# A nanobody against a YjfI family protein

The target is a YjfI family protein from Alphaproteobacteria.

Target sequence: MPSDIWTTESLFQALQTTDAAKQGAIRLELISGSEDSIAATMADFGDLAVVMSTGAEQILAQVLLWKISDLKDPAAFAIAALRTHKLMPLSTFGITKGPDGHDYYELFGALSASSKLENVVLELETLAANAIEAVEAYADYRR

Starting nanobody, numbered sequentially rather than by an antibody scheme: QVQLQESGGGLVQAGGSLRLSCAASGNTKLITTMGWYRQAPGKEREFVAAITRGGETHYADSVKGRFTISRDNAKNTVYLQMNSLKPEDTAVYYCASLFGAYWGQGTQVTVSS

Folding the sequences together gives this model.
């Protein structure tokens, strides 16, 4: 049967078979809800939590950074983020609604739902590295 | 933790060339894009060049065509080849990660007329 397209559950099972998961560098939990998601804890990146989900077309991987209201100058940050996207591999800044209903800046990646498993792992690791650096670099921009 | 160490600065005549190196050590998984910044006395630090882990490059307009950034991922080292140097290129050159979370100590480049 042709399913060269991941579902959240099939991606979760596949990620468990990777060397990174077997070695404990990525720890995975399937979170059930109205939409399933994967929580990936990135051990080599300060236990950073990355949340993933898959729709019919794409895998989204995301890290929440800060409430928009927590920044001193959100408009200046937003413009700076837009100017730097192409220099930041495999990640982009965005705005999303957090579980508390407030808007957050996030760092996210979007992959084809048919991406090779090794590319999904590369995405997770790259997103984690970029997120840690962003948090450290922009600490002074926060209230 | 990441440490960055520049080398290769010095004094050179206008029209000359220098090659800067930046070696990264420590948890190098945290580094995706590396770049060079410079700061002349009394001026703000300015972007010079950046190179992604995959080798894509970006340059400030003032150095395009004269400077070339490259990297050797096996050695965790980034290079800046500076040709056709001008007195206005005089500055302390810093190696840094994309967002500036990790910086080197800087290396002086002085271009005499």

All structures and binding effects described here come from prediction, not measurement.

## The edges of the interface

Round 1 makes T28V + E56K. Binder T28, in CDR1, has no steady target contact, and E56, in CDR2, only grazes target K86. The pair is predicted to loosen binding, so the starting design remains the current lead. Neither new residue holds a contact. Reversing a charge near K86 may be unfavorable, though the valine could also contribute.

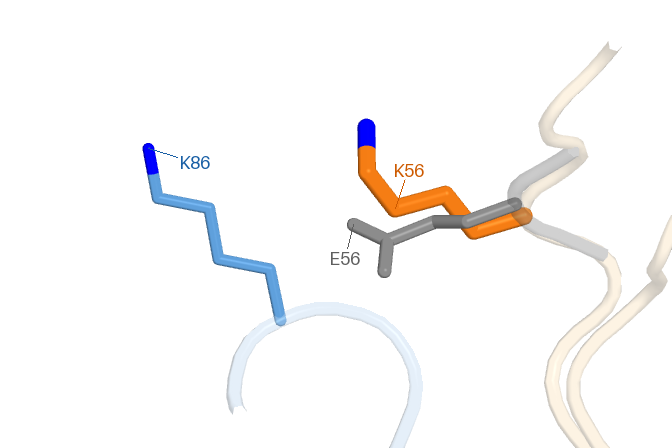
Binder E56K near target K86, with the old side chain gray, the new one orange and the target blue. Throughout, dashed lines are the polar contacts of just the one model drawn; only those that persist from model to model count as bonds in the text.

Round 2 tries R53G + Y102M. Binder R53, in CDR2, rests against target T126 and hydrogen-bonds to it, while Y102, in CDR3, hydrogen-bonds to target E136. Once both are introduced, the nanobody is predicted to become a much weaker binder, with no reliable placement on the target. Losing those polar contacts is a plausible cause.

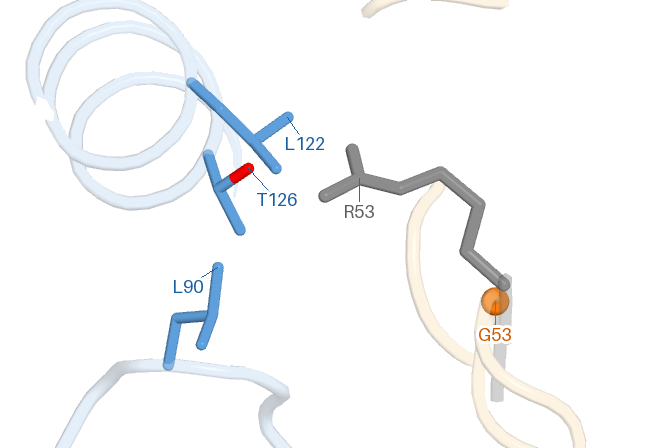
Binder R53G with target L90, L122 and T126.

Round 3 makes L30I + T57P. Binder L30, in CDR1, sits against target F45 and I132, while T57, in CDR2, has no steady partner. The mutant is expected to bind more avidly and becomes the current lead, carrying both substitutions forward. I30 keeps the same hydrophobic partners, and binder A101 gains a backbone hydrogen bond to target E133. Isoleucine may fit the patch better, or proline may stiffen CDR2; their effects cannot be separated.

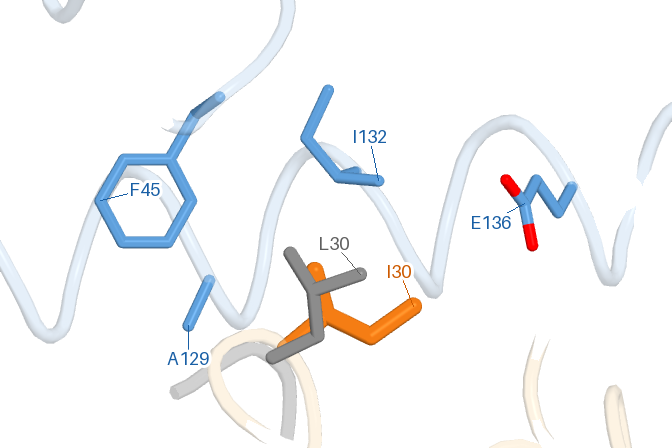
Binder L30I with target F45, A129, I132 and E136.

## CDR3 and its neighbors against the target helices

Round 4 combines T32S + A101I. Binder T32, in CDR1, touches target P89 and hydrogen-bonds to N130. Binder A101, in CDR3, lies against target E133, E136 and A137, its backbone bonded to E133. In this variant, computed binding is far weaker than in the current lead, and no convincing complex emerges. Isoleucine may be too bulky so near the helix, while serine gives up a methyl group that could help packing.

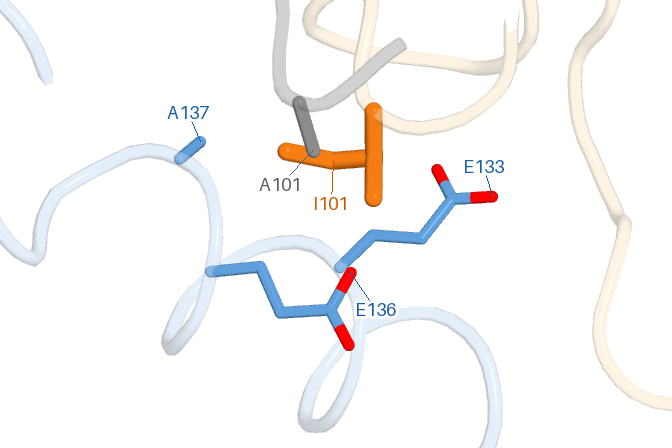
Binder A101I with target E133, E136 and A137.

Round 5 tries R53S + L98F. Binder R53 still engages target T126, and L98, in CDR3, nestles against target T84, L87 and M88. This pair is predicted to bind much more loosely. The pose is too uncertain to read, but serine probably cannot reach T126, and a rigid ring may fit poorly where leucine sits.

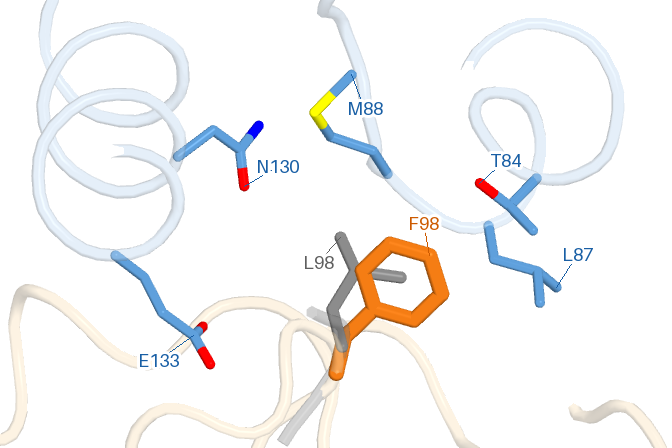
Binder L98F with target T84, L87, M88, N130 and E133.

Round 6 makes L98D + Y102L, replacing that same leucine and the tyrosine that leans on target E133 and hydrogen-bonds to E136. With these in place, predicted affinity falls sharply, and the nanobody has no dependable orientation. Aspartate would bring charge into a largely hydrophobic contact, and leucine cannot supply the tyrosine's hydrogen bond.

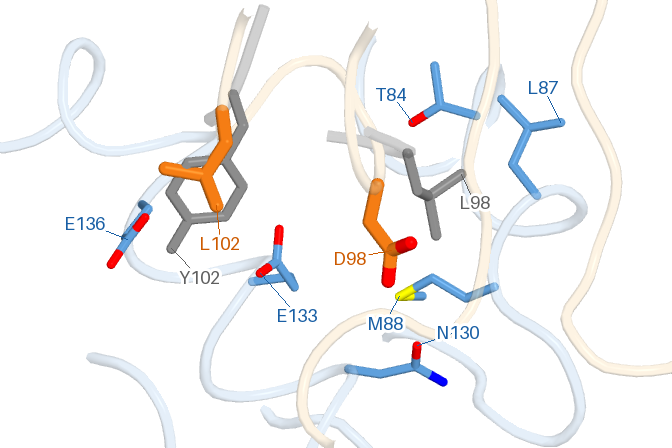
Binder L98D + Y102L with target T84, L87, M88, N130, E133 and E136.

Round 7 pairs I30A + L98Y. Binder I30 covers target F45 and I132, and L98 meets target T84, L87 and M88. The mutant is expected to bind less avidly than the current lead. A30 only brushes target F45, A129 and E133. Y98 contacts target T84 and L87 and hydrogen-bonds to T84, including its backbone, but loses M88. The new polar contacts apparently do not repay the lost hydrophobic packing.

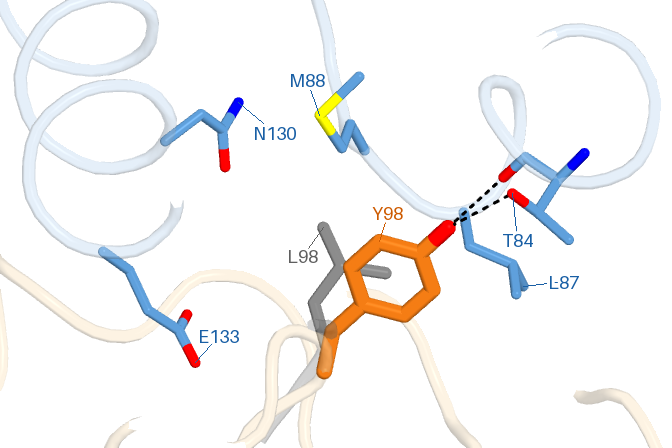
Binder L98Y with target T84, L87, M88, N130 and E133.

## CDR1 and the patch at target F45

Round 8 tries I30A + Y102I, changing the binder's contacts with target F45 and I132 and with target E133 and E136. In this variant, modelled binding is far weaker, with no trustworthy pose. The drop exceeds that of round 7, which shares I30A, suggesting that Y102I costs more than L98Y in this background, perhaps through the missing bond to E136.

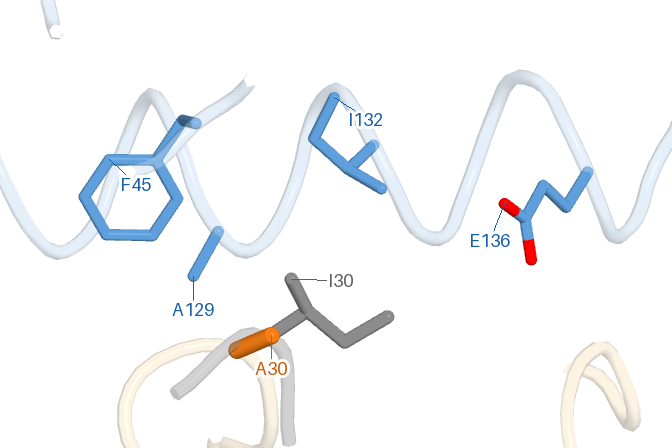
Binder I30A with target F45, A129, I132 and E136.

Round 9 makes I30V + T32Y, where binder I30 meets target F45 and I132, and T32 meets target P89 and N130. The prediction is much looser binding, and the contacts cannot be assigned. Valine may underfill the hydrophobic patch, while tyrosine may crowd a site that accommodates threonine.

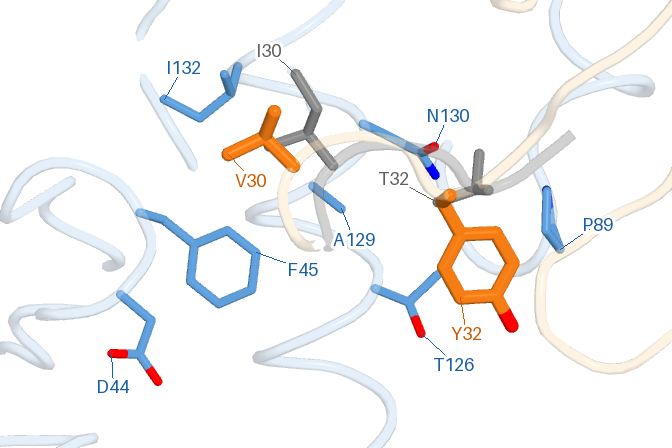
Binder I30V + T32Y with target D44, F45, P89, T126, A129, N130 and I132.

## The pocket around binder F99

Round 10 combines L98I + F99S. Binder L98 lies on target T84, L87 and M88. Binder F99 reaches among target T84, M88, F93, N130, E133, A134 and Y138, and its backbone hydrogen-bonds to E133. Once both are introduced, the nanobody is computed to be a far weaker binder and cannot be placed reliably. Serine would leave this largely hydrophobic pocket unfilled, although altered branching at position 98 may also matter.

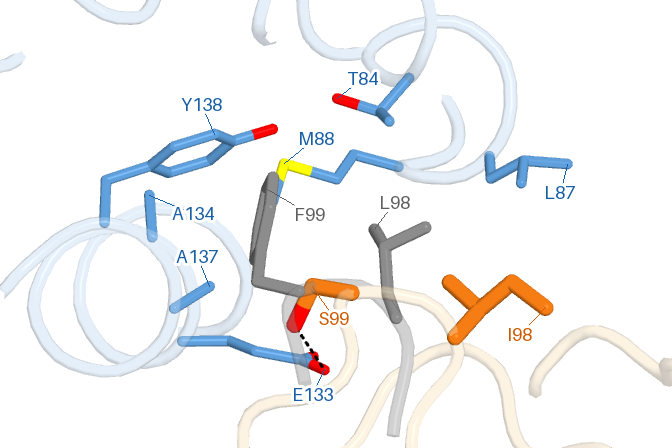
Binder L98I + F99S with target T84, L87, M88, E133, A134, A137 and Y138.

Round 11 tries T32S + F99N, replacing the same binder ring and the threonine beside target P89 and N130. The mutant is expected to bind far less avidly, and its geometry is unresolved. A small polar amide is probably a poor stand-in for phenylalanine. As in round 4, the cost of T32S alone is unknown.

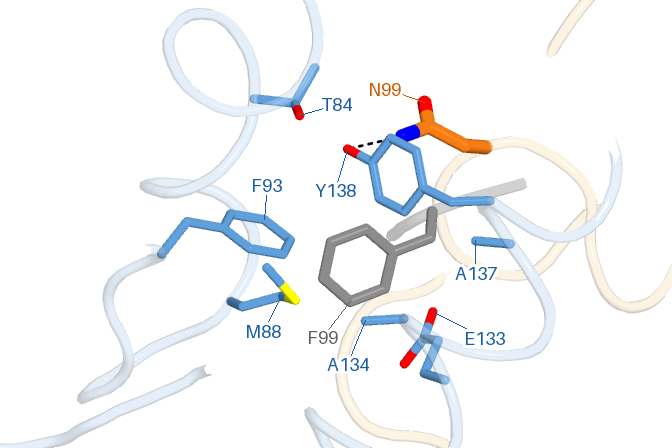
Binder F99N with target T84, M88, F93, E133, A134, A137 and Y138.

## CDR1 and the base of CDR3

Round 12 makes I30T + Y102E. Binder I30 rests on target F45 and I132, while Y102 contacts target E133 and E136. Here the predicted association is much weaker than in the current lead, without a credible pose. Threonine adds polarity at a greasy patch, and glutamate would probably be repelled by the target's own glutamates.

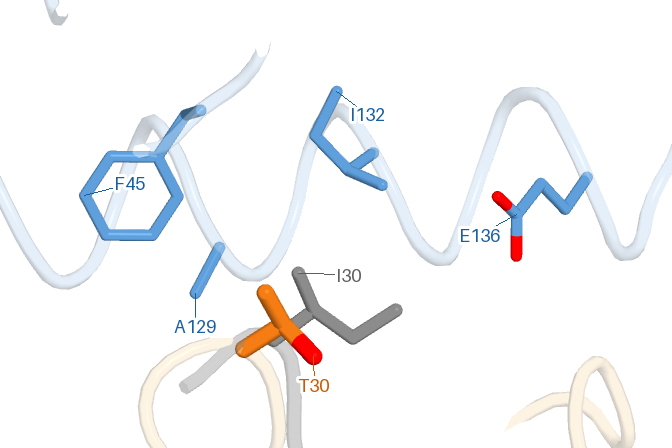
Binder I30T with target F45, A129, I132 and E136.

Round 13 changes the same two residues, with the same partners, through I30V + Y102L. This pair is predicted to bind far more loosely, again with no clear arrangement. Both replacements are hydrophobic, so that property alone seems insufficient; reach, shape or the tyrosine hydroxyl may matter.

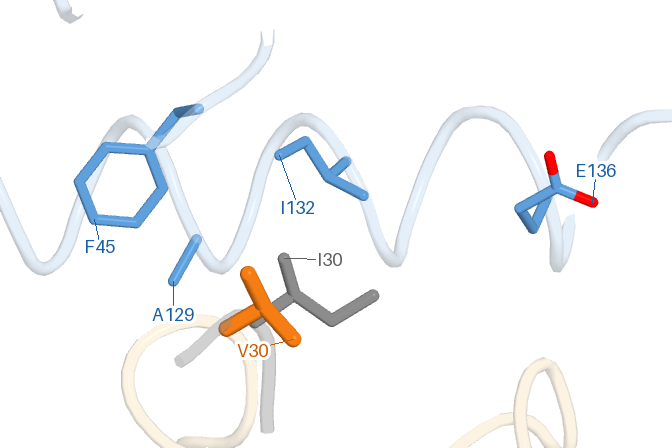
Binder I30V with target F45, A129, I132 and E136.

Round 14 tries T32Y + Y102W. Binder T32 hydrogen-bonds to target N130 beside P89, and Y102 to target E136 beside E133. With both introduced, computed affinity drops steeply and the binding mode is uncertain. Each replacement is larger, and neither is likely to put its donor where the original hydroxyl sits.

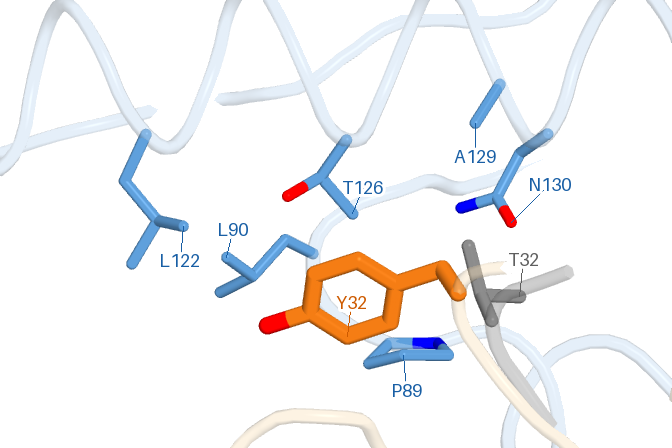
Binder T32Y with target P89, L90, L122, T126, A129 and N130.

## CDR2 and the adjoining loops

Round 15 makes M34I + E56S. Neither binder M34, in CDR1, nor E56 has a steady target contact in the current lead. The mutant is expected to bind more avidly and becomes the current lead, adding both substitutions to L30I + T57P. Neither new residue engages the target, and binder R53 loses its hydrogen bond and packing with target T126. The contacts do not explain the gain; an indirect effect on loop shape is possible.

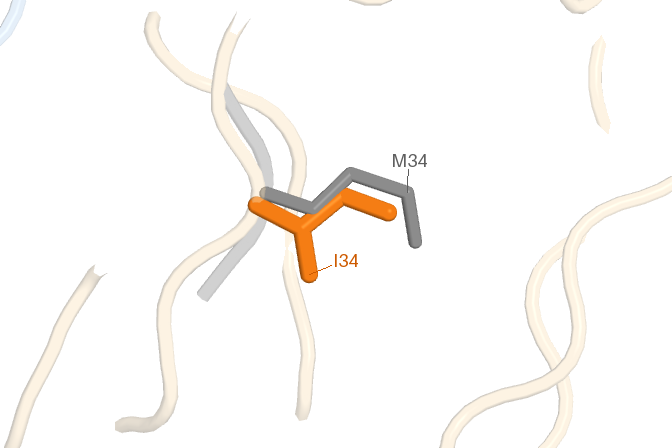
Binder M34I, with no target residue close enough to be drawn.

Round 16 combines T52L + F99D. Binder T52, in CDR2, touches target P89, while F99 fills its pocket, which here includes target A137. In this variant, predicted binding is far weaker, and no pose can be trusted. Burying aspartate beside target E133 is probably costly, and the larger residue at position 52 may add strain.

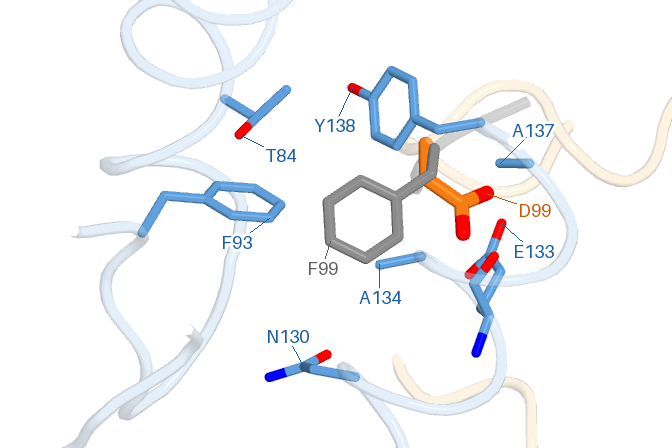
Binder F99D, laid onto the earlier design's pose, with target T84, F93, N130, E133, A134, A137 and Y138.

Round 17 tries I30H + T52F, where binder I30 meets target F45 and I132, and T52 meets target P89. The pair is predicted to bind much more loosely. Yet H30 keeps both partners and hydrogen-bonds to the backbone of target D44, F52 touches target L87 and P89, and binder F47 also reaches L87. These contacts do not account for the loss, though partly burying a polar histidine or accommodating the larger ring could carry a cost.

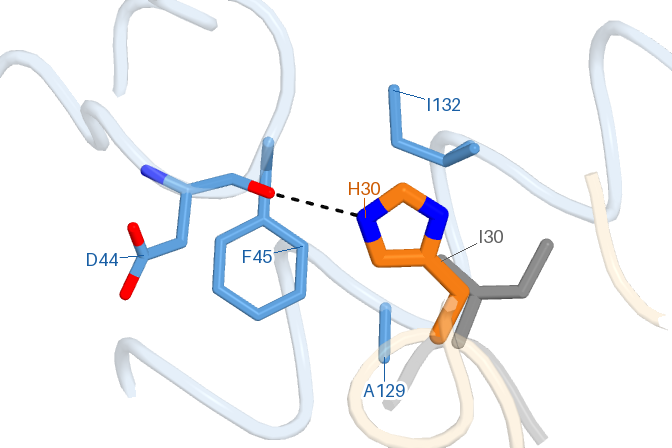
Binder I30H with target D44, F45, A129 and I132.

## The whole interface

The best design is that of round 15, carrying L30I + M34I + E56S + T57P. It is predicted to bind far better than the starting nanobody, with moderate confidence in the modelled interface.

Final sequence: QVQLQESGGGLVQAGGSLRLSCAASGNTKIITTIGWYRQAPGKEREFVAAITRGGSPHYADSVKGRFTISRDNAKNTVYLQMNSLKPEDTAVYYCASLFGAYWGQGTQVTVSS

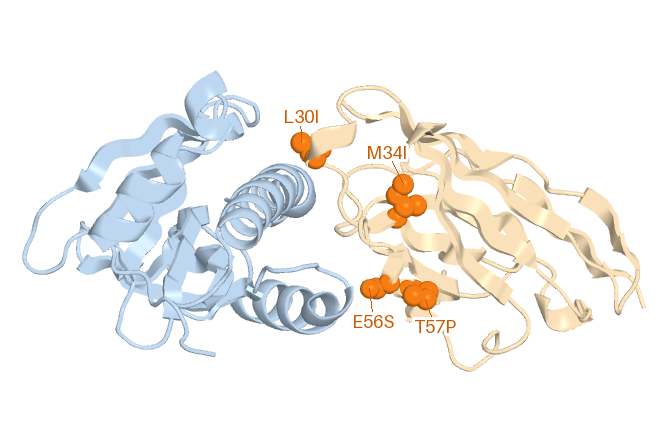
The final complex, with the target pale blue, the binder pale orange and side chains that differ from the start as orange spheres.

The predictions favor a hydrophobic center in CDR3: phenylalanine at binder position 99, in the pocket lined by target M88, F93, A134 and Y138, and leucine at 98, against target L87 and M88. Beside it, target E133 takes hydrogen bonds from binder S97 and the backbones of F99, G100 and A101. A small residue appears to suit position 101, and tyrosine at 102 reaches target E136.

In CDR1, they favor isoleucine at 30 against target F45 and I132, and a compact threonine at 32 bonded to target N130. Binder K29 forms a salt bridge with target D44, while binder T33 and H58 engage target L87, though none of these three is varied.

The predictions disfavor small polar or acidic residues in the hydrophobic center, smaller or polar residues at 30, extra bulk at 32, 52 or 101, and every replacement tried at 98 and 102. Because all substitutions come in pairs, each preference is an inference. Both improving pairs preserve the chemistry of the main contacts, changing them only conservatively or altering positions with no steady hold on the target.